Target, a MarR family transcriptional regulator from Actinomycetes: MTARVLTCLFIADAGSLTAAELVQRLQVSPASVSKAIGFLEGQGLVLRKRDERRRERYFVDDDVWYRSTIASAHGSARIAETARQGVAVLGRDSPAAARLENIARFSDFISESILRAAEQVREILHAKPVTGSGDPAEPDADRGEGVPHPPGGPVER

Starting minibinder: SFEEQKKGALNFFKGAMVFYLADYYNISKDKSLSEEEKKRKKKEAKEIFLKARRAFIKEMDAIEEAEDKAQ

Backbone model:
């Protein structure tokens, strides 16, 4: 349910949905939607705002999602640093130190891979409004229909 | 806990989306690829992400079903 609510908010044409709209689209109970929204808000991925009719609308903020992903990568880097501190304390000859070294290498690789990918995505998120007009590249027939939100390319079906 | 399991699934999905966007960007700027090759590679990257999204939905639904049965 939570994943379905999150995905539904990603693809919403208006950029936001009310709880009633989520209930209608997902064909589930209001209690289930409320529980999912509460979890997603607790993770900092879904925000709320009031519309002109004073109804609460829920949305995913691209900047908040991006920063949350970077924070997760830094968490993995802290695991790696903690593991290396354990190796220094136990000594390389300790049987446990080899396991900690493997954990550190794996955690650093994951963190570095995510941060490298996130840096490339930062350019997409911050430059998207004016791209394509500076260089007369071909008209891209795919850019409008299958992906309603350019930075969110994965929001299809 | 169930909350920790849900957080883990969410972190997996966050990573999958970032990797997809980075792949898409790198393919778009790769001057060694023809436009037809770019289209094919972008489709492949999208299929990988869609598999990750399906796995995310399946995992989250399973965690929530288990959580409901425990109540």
């Amino acid at each position: 349910m939570t994943a379905r609510v999150l995905t539904c908010l990603f693809i919403a044409d208006a950029g936001s949905l009310t709880a009633a709209e989520l209930v209608q689209r997902l064909q589930v109970s209001p209690a289930s939607v409320s529980k999912a929204i509460g979890f997603l808000e607790g993770q900092g991925l879904v925000l709320r705002k009031r519309d002109e009719r004073r109804r609460e609308r829920y949305f995913v903020d691209d900047d908040v999602w991006y920063r949350s992903t970077i924070a997760s990568a830094h968490g993995s880097a802290r695991i790696a640093e903690t593991a290396r501190q354990g190796v220094a304390v136990l000594g390389r000859d300790s049987p446990a130190a080899a396991r900690l070294e493997n954990i550190a290498r794996f955690s650093d690789f994951i963190s570095e891979s995510i941060l490298r990918a996130a840096e490339q995505v930062r350019e997409i998120l911050h430059a998207k409004p004016v791209t394509g007009s500076g260089d007369p590249a071909e008209p891209d027939a795919d850019r409008g229909e299958g992906v309603p939100h350019p930075p969110g390319g994965p929001v299809e079906r | 806990s169930f909350e920790e399991q849900k957080k883990g699934a969410l972190n997996f999905f966050k990573g999958a989306m970032v990797f997809y966007l980075a792949d898409y960007y790198n393919i778009s700027k790769d001057k060694s690829l023809s436009e037809e090759e770019k289209k094919r590679k972008k489709k492949e990257a999208k299929e990988i992400f869609l598999k990750a999204r399906r796995a995310f939905i399946k995992e989250m639904d399973a965690i929530e079903e288990a959580e409901d049965k425990a109540q």

All structures and binding outcomes below are predictions, with no experimental measurements behind them.

## Step 1: K6R, L10I, K46A

Carrying K6R and L10I in helix 1 and K46A in helix 2, the binder was predicted to bind more weakly than its parent, the starting design. Neither could be placed reliably on the target, so contacts offered no explanation. The mutations were dropped.

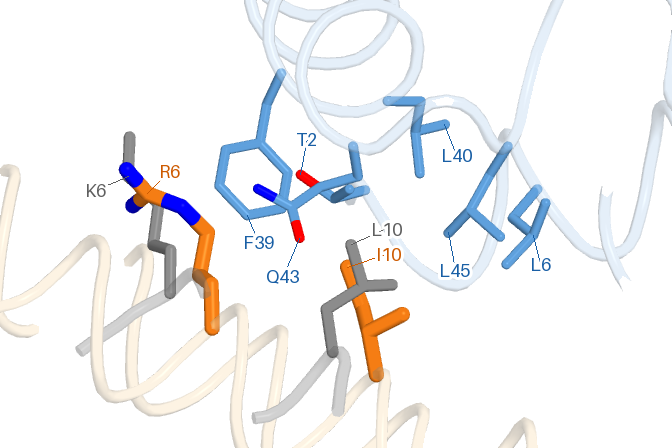
L10I and K6R near target Phe39, Gln43 and Leu45, with old side chains gray, new ones orange and target residues blue. The close-ups each come from a single predicted structure, whose polar contacts are dashed; the description keeps to bonds found in a majority of the models.

## Step 2: K7T, N26L, F56I

The effect of K7T and N26L in helix 1, with F56I in helix 2, was to lower predicted affinity. The binding geometry again remained uncertain, leaving the decline unexplained, and the parent was kept.

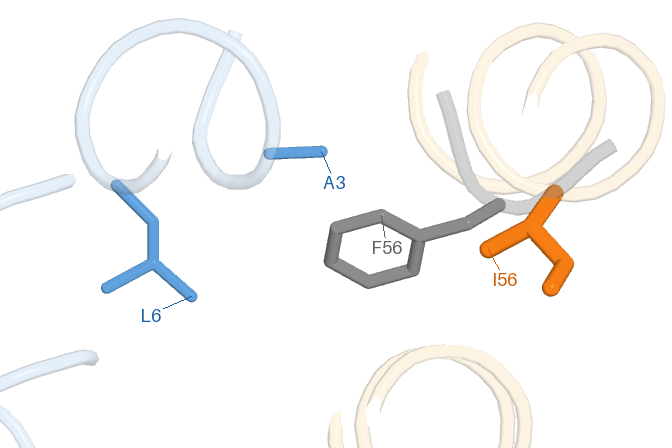
F56I beside target Ala3 and Leu6.

## Step 3: L10K, F56R, I57V

The L10K, F56R, I57V variant showed poorer predicted binding and was discarded. It replaced a hydrophobic side chain on each helix with a positive charge, but no dependable complex was available to show what that cost.

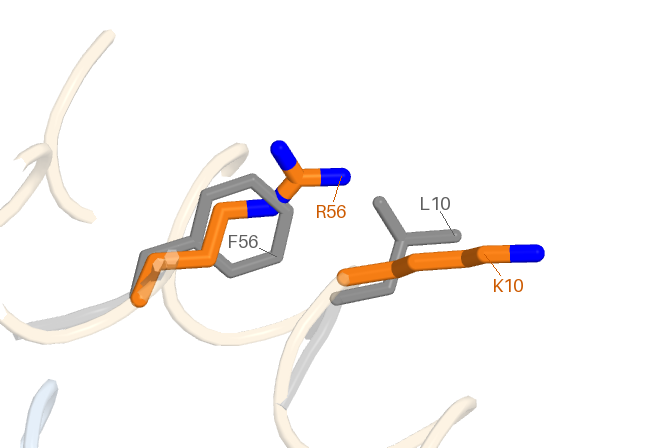
L10K and F56R, with the old binder laid onto the new pose.

## Step 4: Y25N, K46Q, R53L

Y25N, K46Q and R53L counted as a win for predicted binding, and the variant became the parent. The binder now had a defined pose: Asn25 in helix 1 lay against target Ile124, while in helix 2 Leu53 grazed target Thr7 and Gln46 had no stable partner. Removing a bulky ring or two positive charges may have eased docking, but no mutation was tested alone.

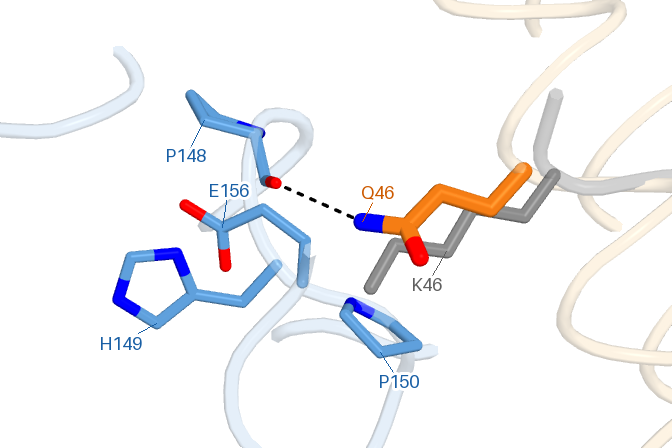
K46Q near target Pro148, His149 and Pro150.

## Step 5: E3F, A9L, E47K

For predicted binding, E3F, A9L and E47K were largely inconsequential, and the parent stayed. In helix 1, binder Phe3 met target Phe39 as the glutamate had, so the ring found no new partner. Binder positions 9 and 47 made no lasting contact before or after.

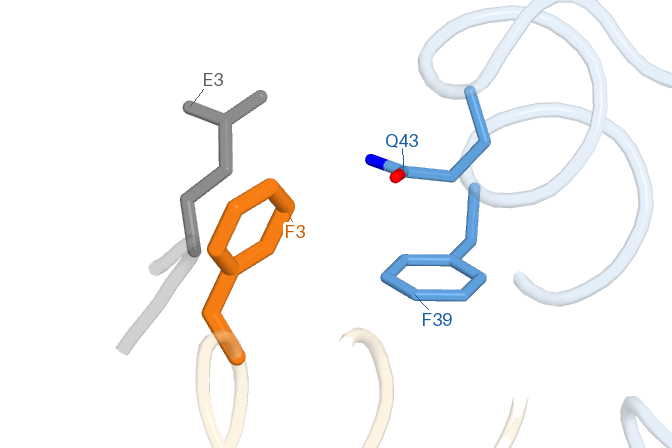
E3F beside target Phe39 and Gln43.

## Step 6: M17H

M17H greatly strengthened predicted binding and was carried forward. Binder Met17, in helix 1, had rested against target Phe10 and Trp65, whereas His17 hydrogen-bonded to Trp65. The binder shifted, bringing its Phe13 onto target Trp65 and its Leu53 onto target Thr7. Meanwhile, binder Leu10 left target Gln43, and binder Lys14 lost a hydrogen bond to target Ser72. A compact ring with a directional bond probably seated the helix better than flexible methionine.

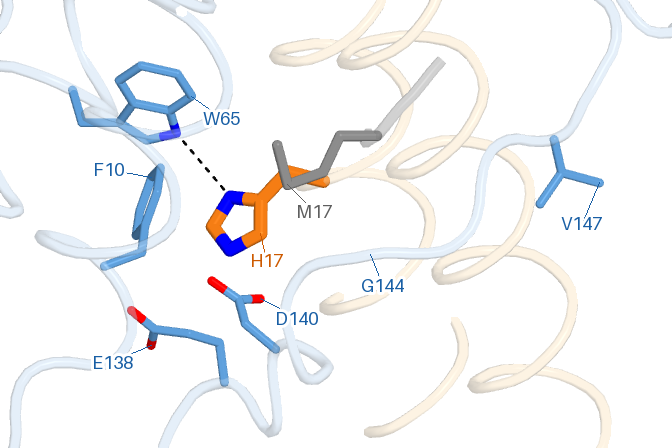
M17H with target residues including Phe10 and Trp65.

## Step 7: L10R, I48V, R54Y

With L10R, I48V and R54Y, the binder was expected to bind far more weakly than the parent, which was retained. Binder Leu10 had nestled against target Phe39 and Leu45, while positions 48 and 54 had no regular partners. The variant lacked a reliable pose; placing a charge in that hydrophobic patch was the likeliest cause.

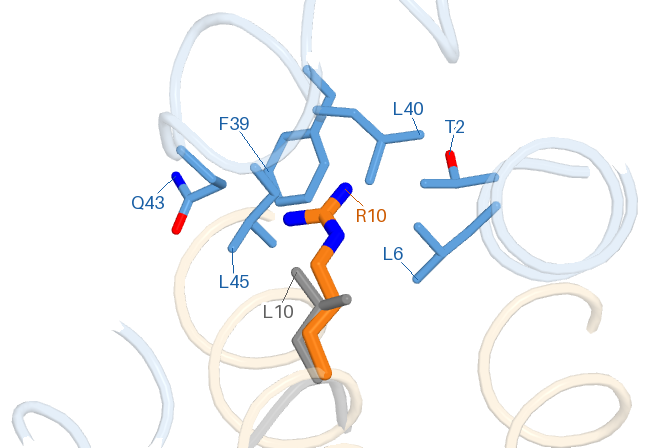
L10R laid onto the earlier design's pose, near target Phe39, Leu40 and Leu45.

## Step 8: A9L, A66E

What A9L and A66E did was raise computed affinity, and both were kept. The pose moved, although neither position, in helices 1 and 2 respectively, held a steady target contact before or after. Direct contacts therefore did not explain the gain.

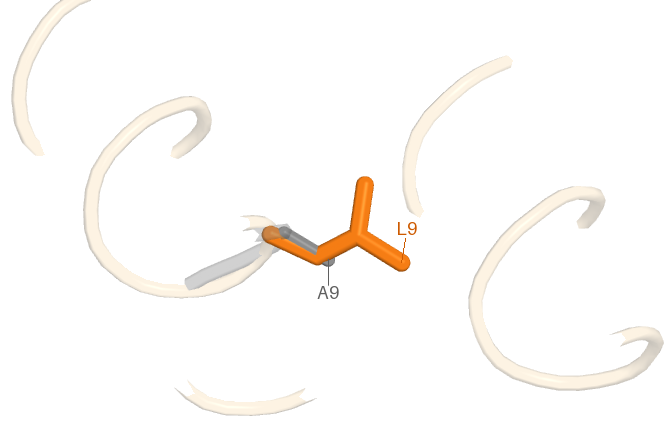
A9L, with the old binder laid onto the new pose.

## Step 9: L50S, E64W

The L50S, E64W variant showed much poorer predicted binding and was rejected. In helix 2, binder Glu64 had hydrogen-bonded to the backbone of target Met1 and Thr2, and to the Thr2 side chain. Tryptophan cannot mimic a carboxylate, which may explain why no trustworthy pose remained. Binder Leu50 had no persistent target contact, but serine there could also have destabilized the fold.

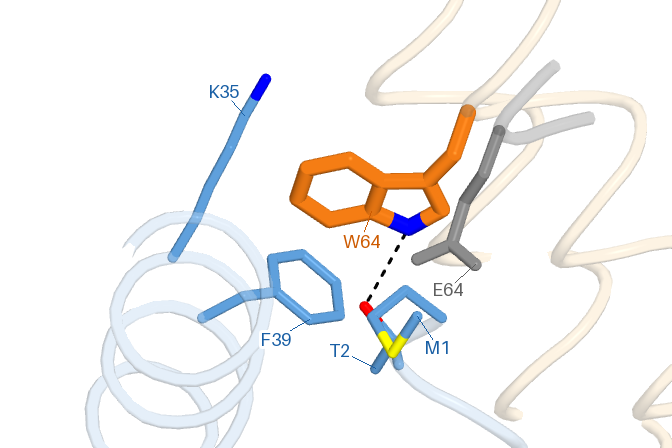
E64W near target Met1, Thr2, Lys35 and Phe39.

## Step 10: Q5E, E47K, K58E

Q5E, E47K and K58E amounted to a win for modelled binding and entered the parent. None of these positions engaged the target consistently in either design. The altered charges might have improved helix stability or long-range electrostatics, but the contacts gave no answer.

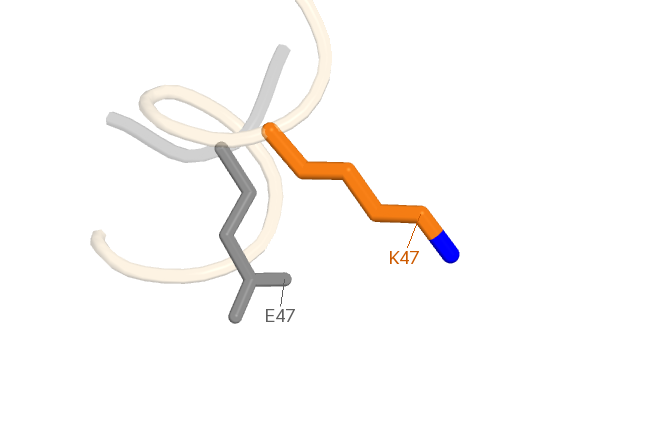
E47K, with no target residue close enough to be drawn.

## Step 11: H17Y, V18L

For predicted binding, H17Y and V18L were very harmful, and neither was kept. Binder Tyr17 leaned on target Phe10 without histidine's bond to Trp65. Binder Leu18 retained valine's contacts with target Thr69, Ala117 and Ala118 and added Val121, but the pose moved and binder Asn11 no longer packed against target Ser72. The two larger side chains may have displaced helix 1.

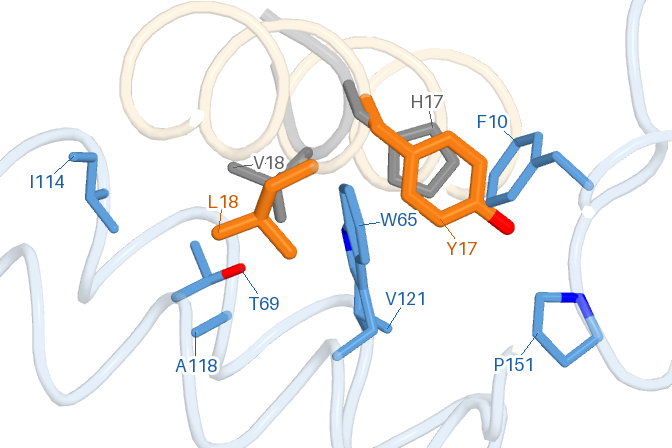
V18L and H17Y near target Phe10, Trp65, Thr69 and Val121.

## Step 12: H17M, Q46K, E66A

The reversions H17M, Q46K and E66A sharply weakened predicted binding and were dropped. Binder Met17 touched target Phe10, Trp65 and Pro150 but lacked the hydrogen bond; binder Lys46 only brushed target Val147, and Ala66 had no partner. In the shifted pose, binder Lys29 gained a salt bridge to target Glu123, while binder Asn11 lost its packing against target Ser72. Given step 6, losing histidine was probably the main cause.

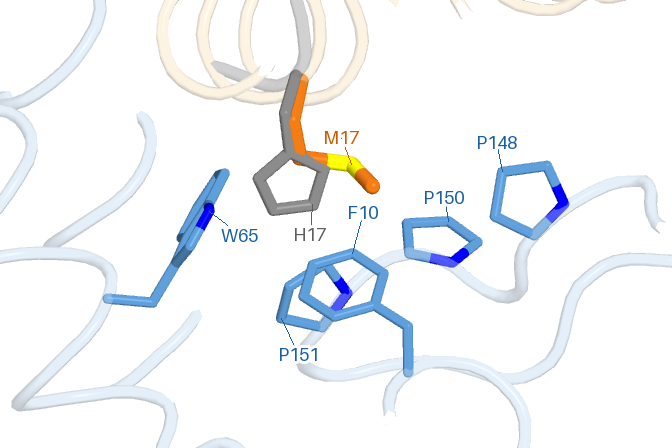
H17M near target Phe10, Trp65 and Pro150, with the old binder laid onto the new pose.

## Step 13: F19L, K42Y, L53P

Bearing F19L, K42Y and L53P, the binder was predicted to be far weaker than the parent, which stayed. Binder Phe19 had covered target Ser113, Ile114 and Ala117; leucine scarcely reached Ser113 and Ala117. Binder residue 53 exchanged target Thr7 for Pro154, and binder Tyr24 gained target Pro150, while position 42 remained unengaged. Both lost aromatic packing and a proline distorting helix 2 were plausible causes.

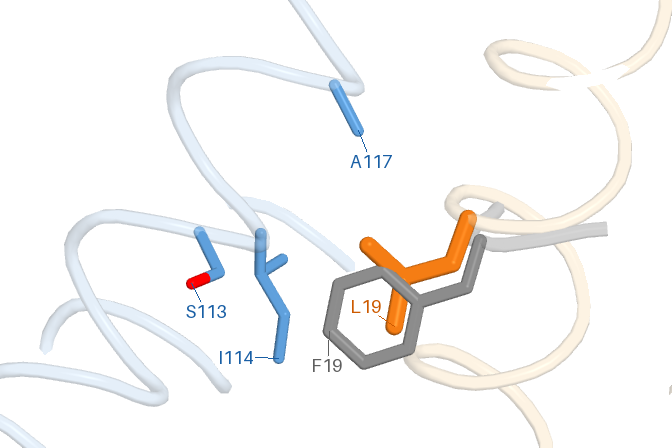
F19L beside target Ser113, Ile114 and Ala117.

## Step 14: S28D

Introducing S28D kept computed affinity about the same, and it was not adopted. Neither serine nor aspartate at this helix 1 position made a sustained target contact, which probably explained the tolerance.

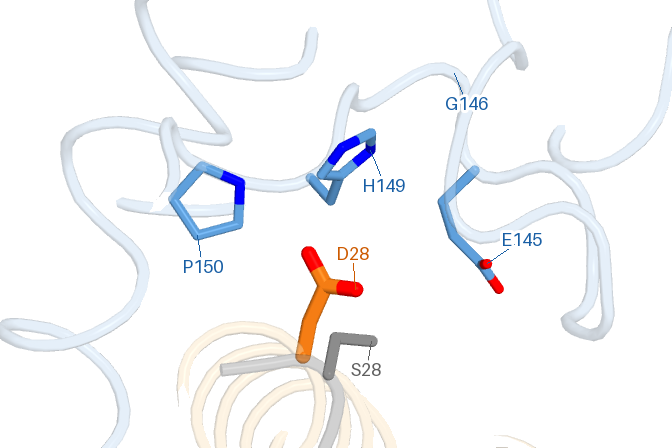
S28D near target Glu145, Gly146, His149 and Pro150.

## Step 15: K14M, F49H

The K14M, F49H variant displayed far poorer modelled binding and was discarded. Binder Lys14 had lain among target Leu45, Trp65, Ser68 and Thr69; methionine met only Phe10 and Trp65. As the binder moved, its Asn11 lost a hydrogen bond to target Ser72 and its Phe13 left target Trp65. Lysine's long chain and charged tip may suit this partly polar site, although F49H, without stable target contacts, could have contributed.

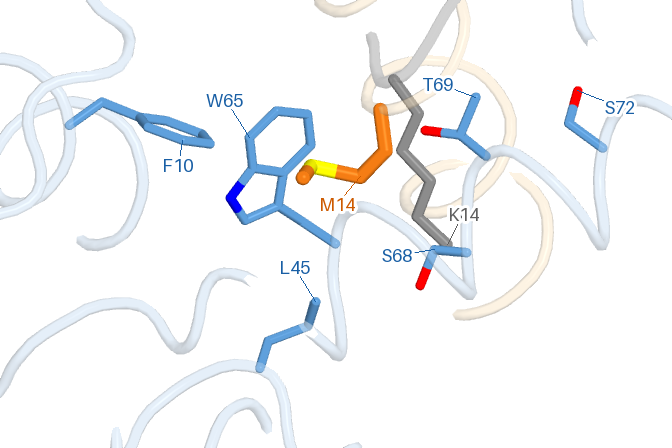
K14M among target Phe10, Leu45, Trp65, Ser68 and Thr69.

## Step 16: N26G, E67D

N26G and E67D were roughly neutral for predicted binding and were not kept. Binder residue 26 lost a marginal contact with target Gln120, and binder Asp67 skimmed target Lys35 as glutamate had, suggesting that both sites were peripheral. A new hydrogen bond from binder Lys14 to target Ser68 brought no net gain.

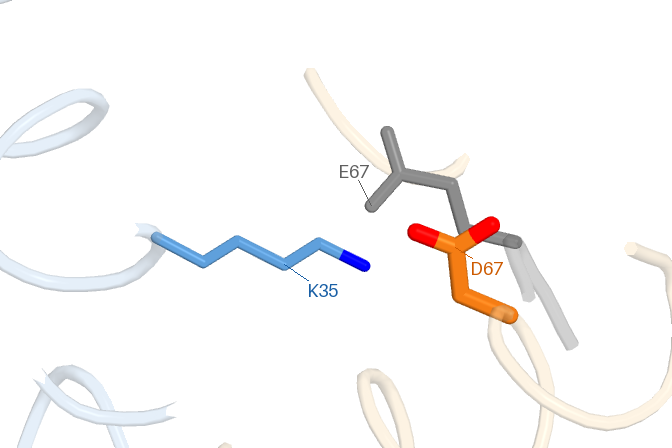
E67D beside target Lys35.

## Step 17: K7Y, F13V, F19I

For computed binding, K7Y, F13V and F19I were strongly detrimental, and the parent remained. Binder Tyr7 preserved the contact with target Gln43. However, binder Phe13 had spanned target Leu6, Phe10 and Trp65, whereas valine hardly reached Trp65, and binder Ile19 only grazed target Ser113 and Ala117. The pose shifted, separating binder Leu53 from target Thr7. Lost aromatic packing probably outweighed new hydrogen bonds from binder Lys14 to target Ser68 and Ser72.

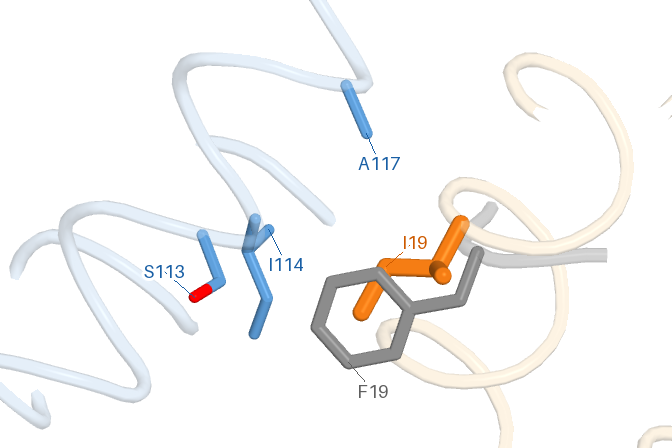
F19I beside target Ser113, Ile114 and Ala117.

## Step 18: K14I, A22L, Y24H

K14I, A22L and Y24H, all in helix 1, greatly weakened predicted binding and were rejected. Binder Ile14 kept only target Trp65, binder Leu22 retained target Ala117 but traded Gln120 for Val121, and binder His24 brushed target Gly146 and Pro148. Binder Asn11 and His17 lost their hydrogen bonds to target Ser72 and Trp65, respectively. Branching at position 14 or bulk at 22 may have disturbed the fit.

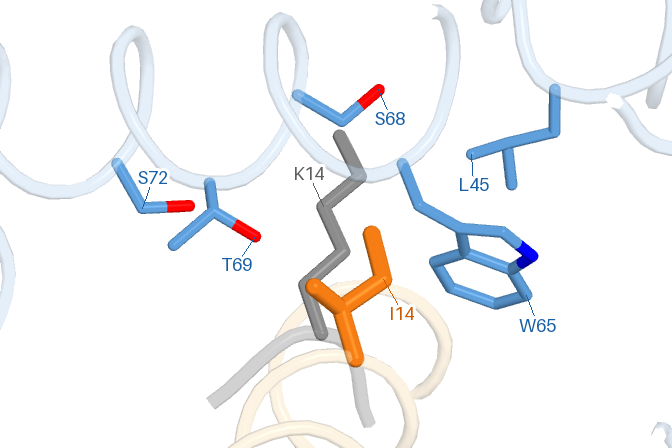
K14I among target Leu45, Trp65, Ser68, Thr69 and Ser72.

## Final design and interface preferences

The best design arose in step 10 and was predicted to bind far better than the start. It carried Q5E, A9L, M17H, Y25N, K46Q, E47K, R53L, K58E and A66E.

Final sequence: SFEEEKKGLLNFFKGAHVFYLADYNNISKDKSLSEEEKKRKKKEAQKIFLKALRAFIEEMDAIEEEEDKAQ

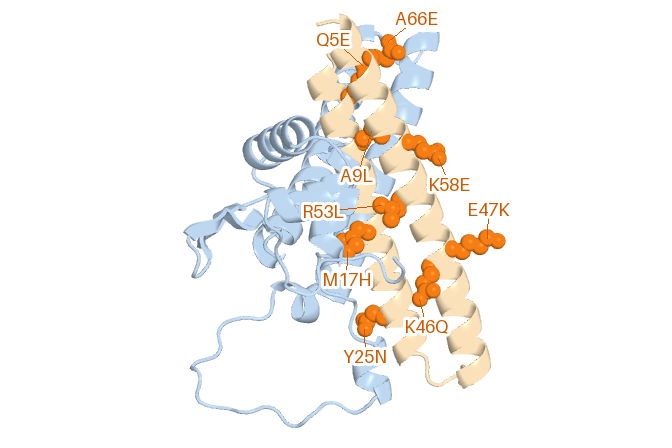
The final complex, with the target pale blue, the binder pale orange and side chains that differ from the start as orange spheres.

The predictions most clearly favored histidine at binder position 17, hydrogen-bonded to target Trp65. Other preferences were inferred from contacts and combined mutations. In helix 1, they were hydrophobic Leu10 against target Phe39 and Leu45, aromatic Phe13 and Phe19, polar Asn11 facing target Ser72, long, charged Lys14, and probably small residues at 18 and 22. In helix 2, nonpolar Leu53, Phe56, Ile57 and Met60 covered the target's N-terminal helix, while acidic Asp61, Glu64 and Asp68 met target Arg4, the N-terminal backbone and Lys35, respectively.

The predictions disfavored variants that replaced binder His17, Lys14 or Glu64, charged position 10, shrank the interface phenylalanines or put proline in helix 2, even when new contacts appeared elsewhere.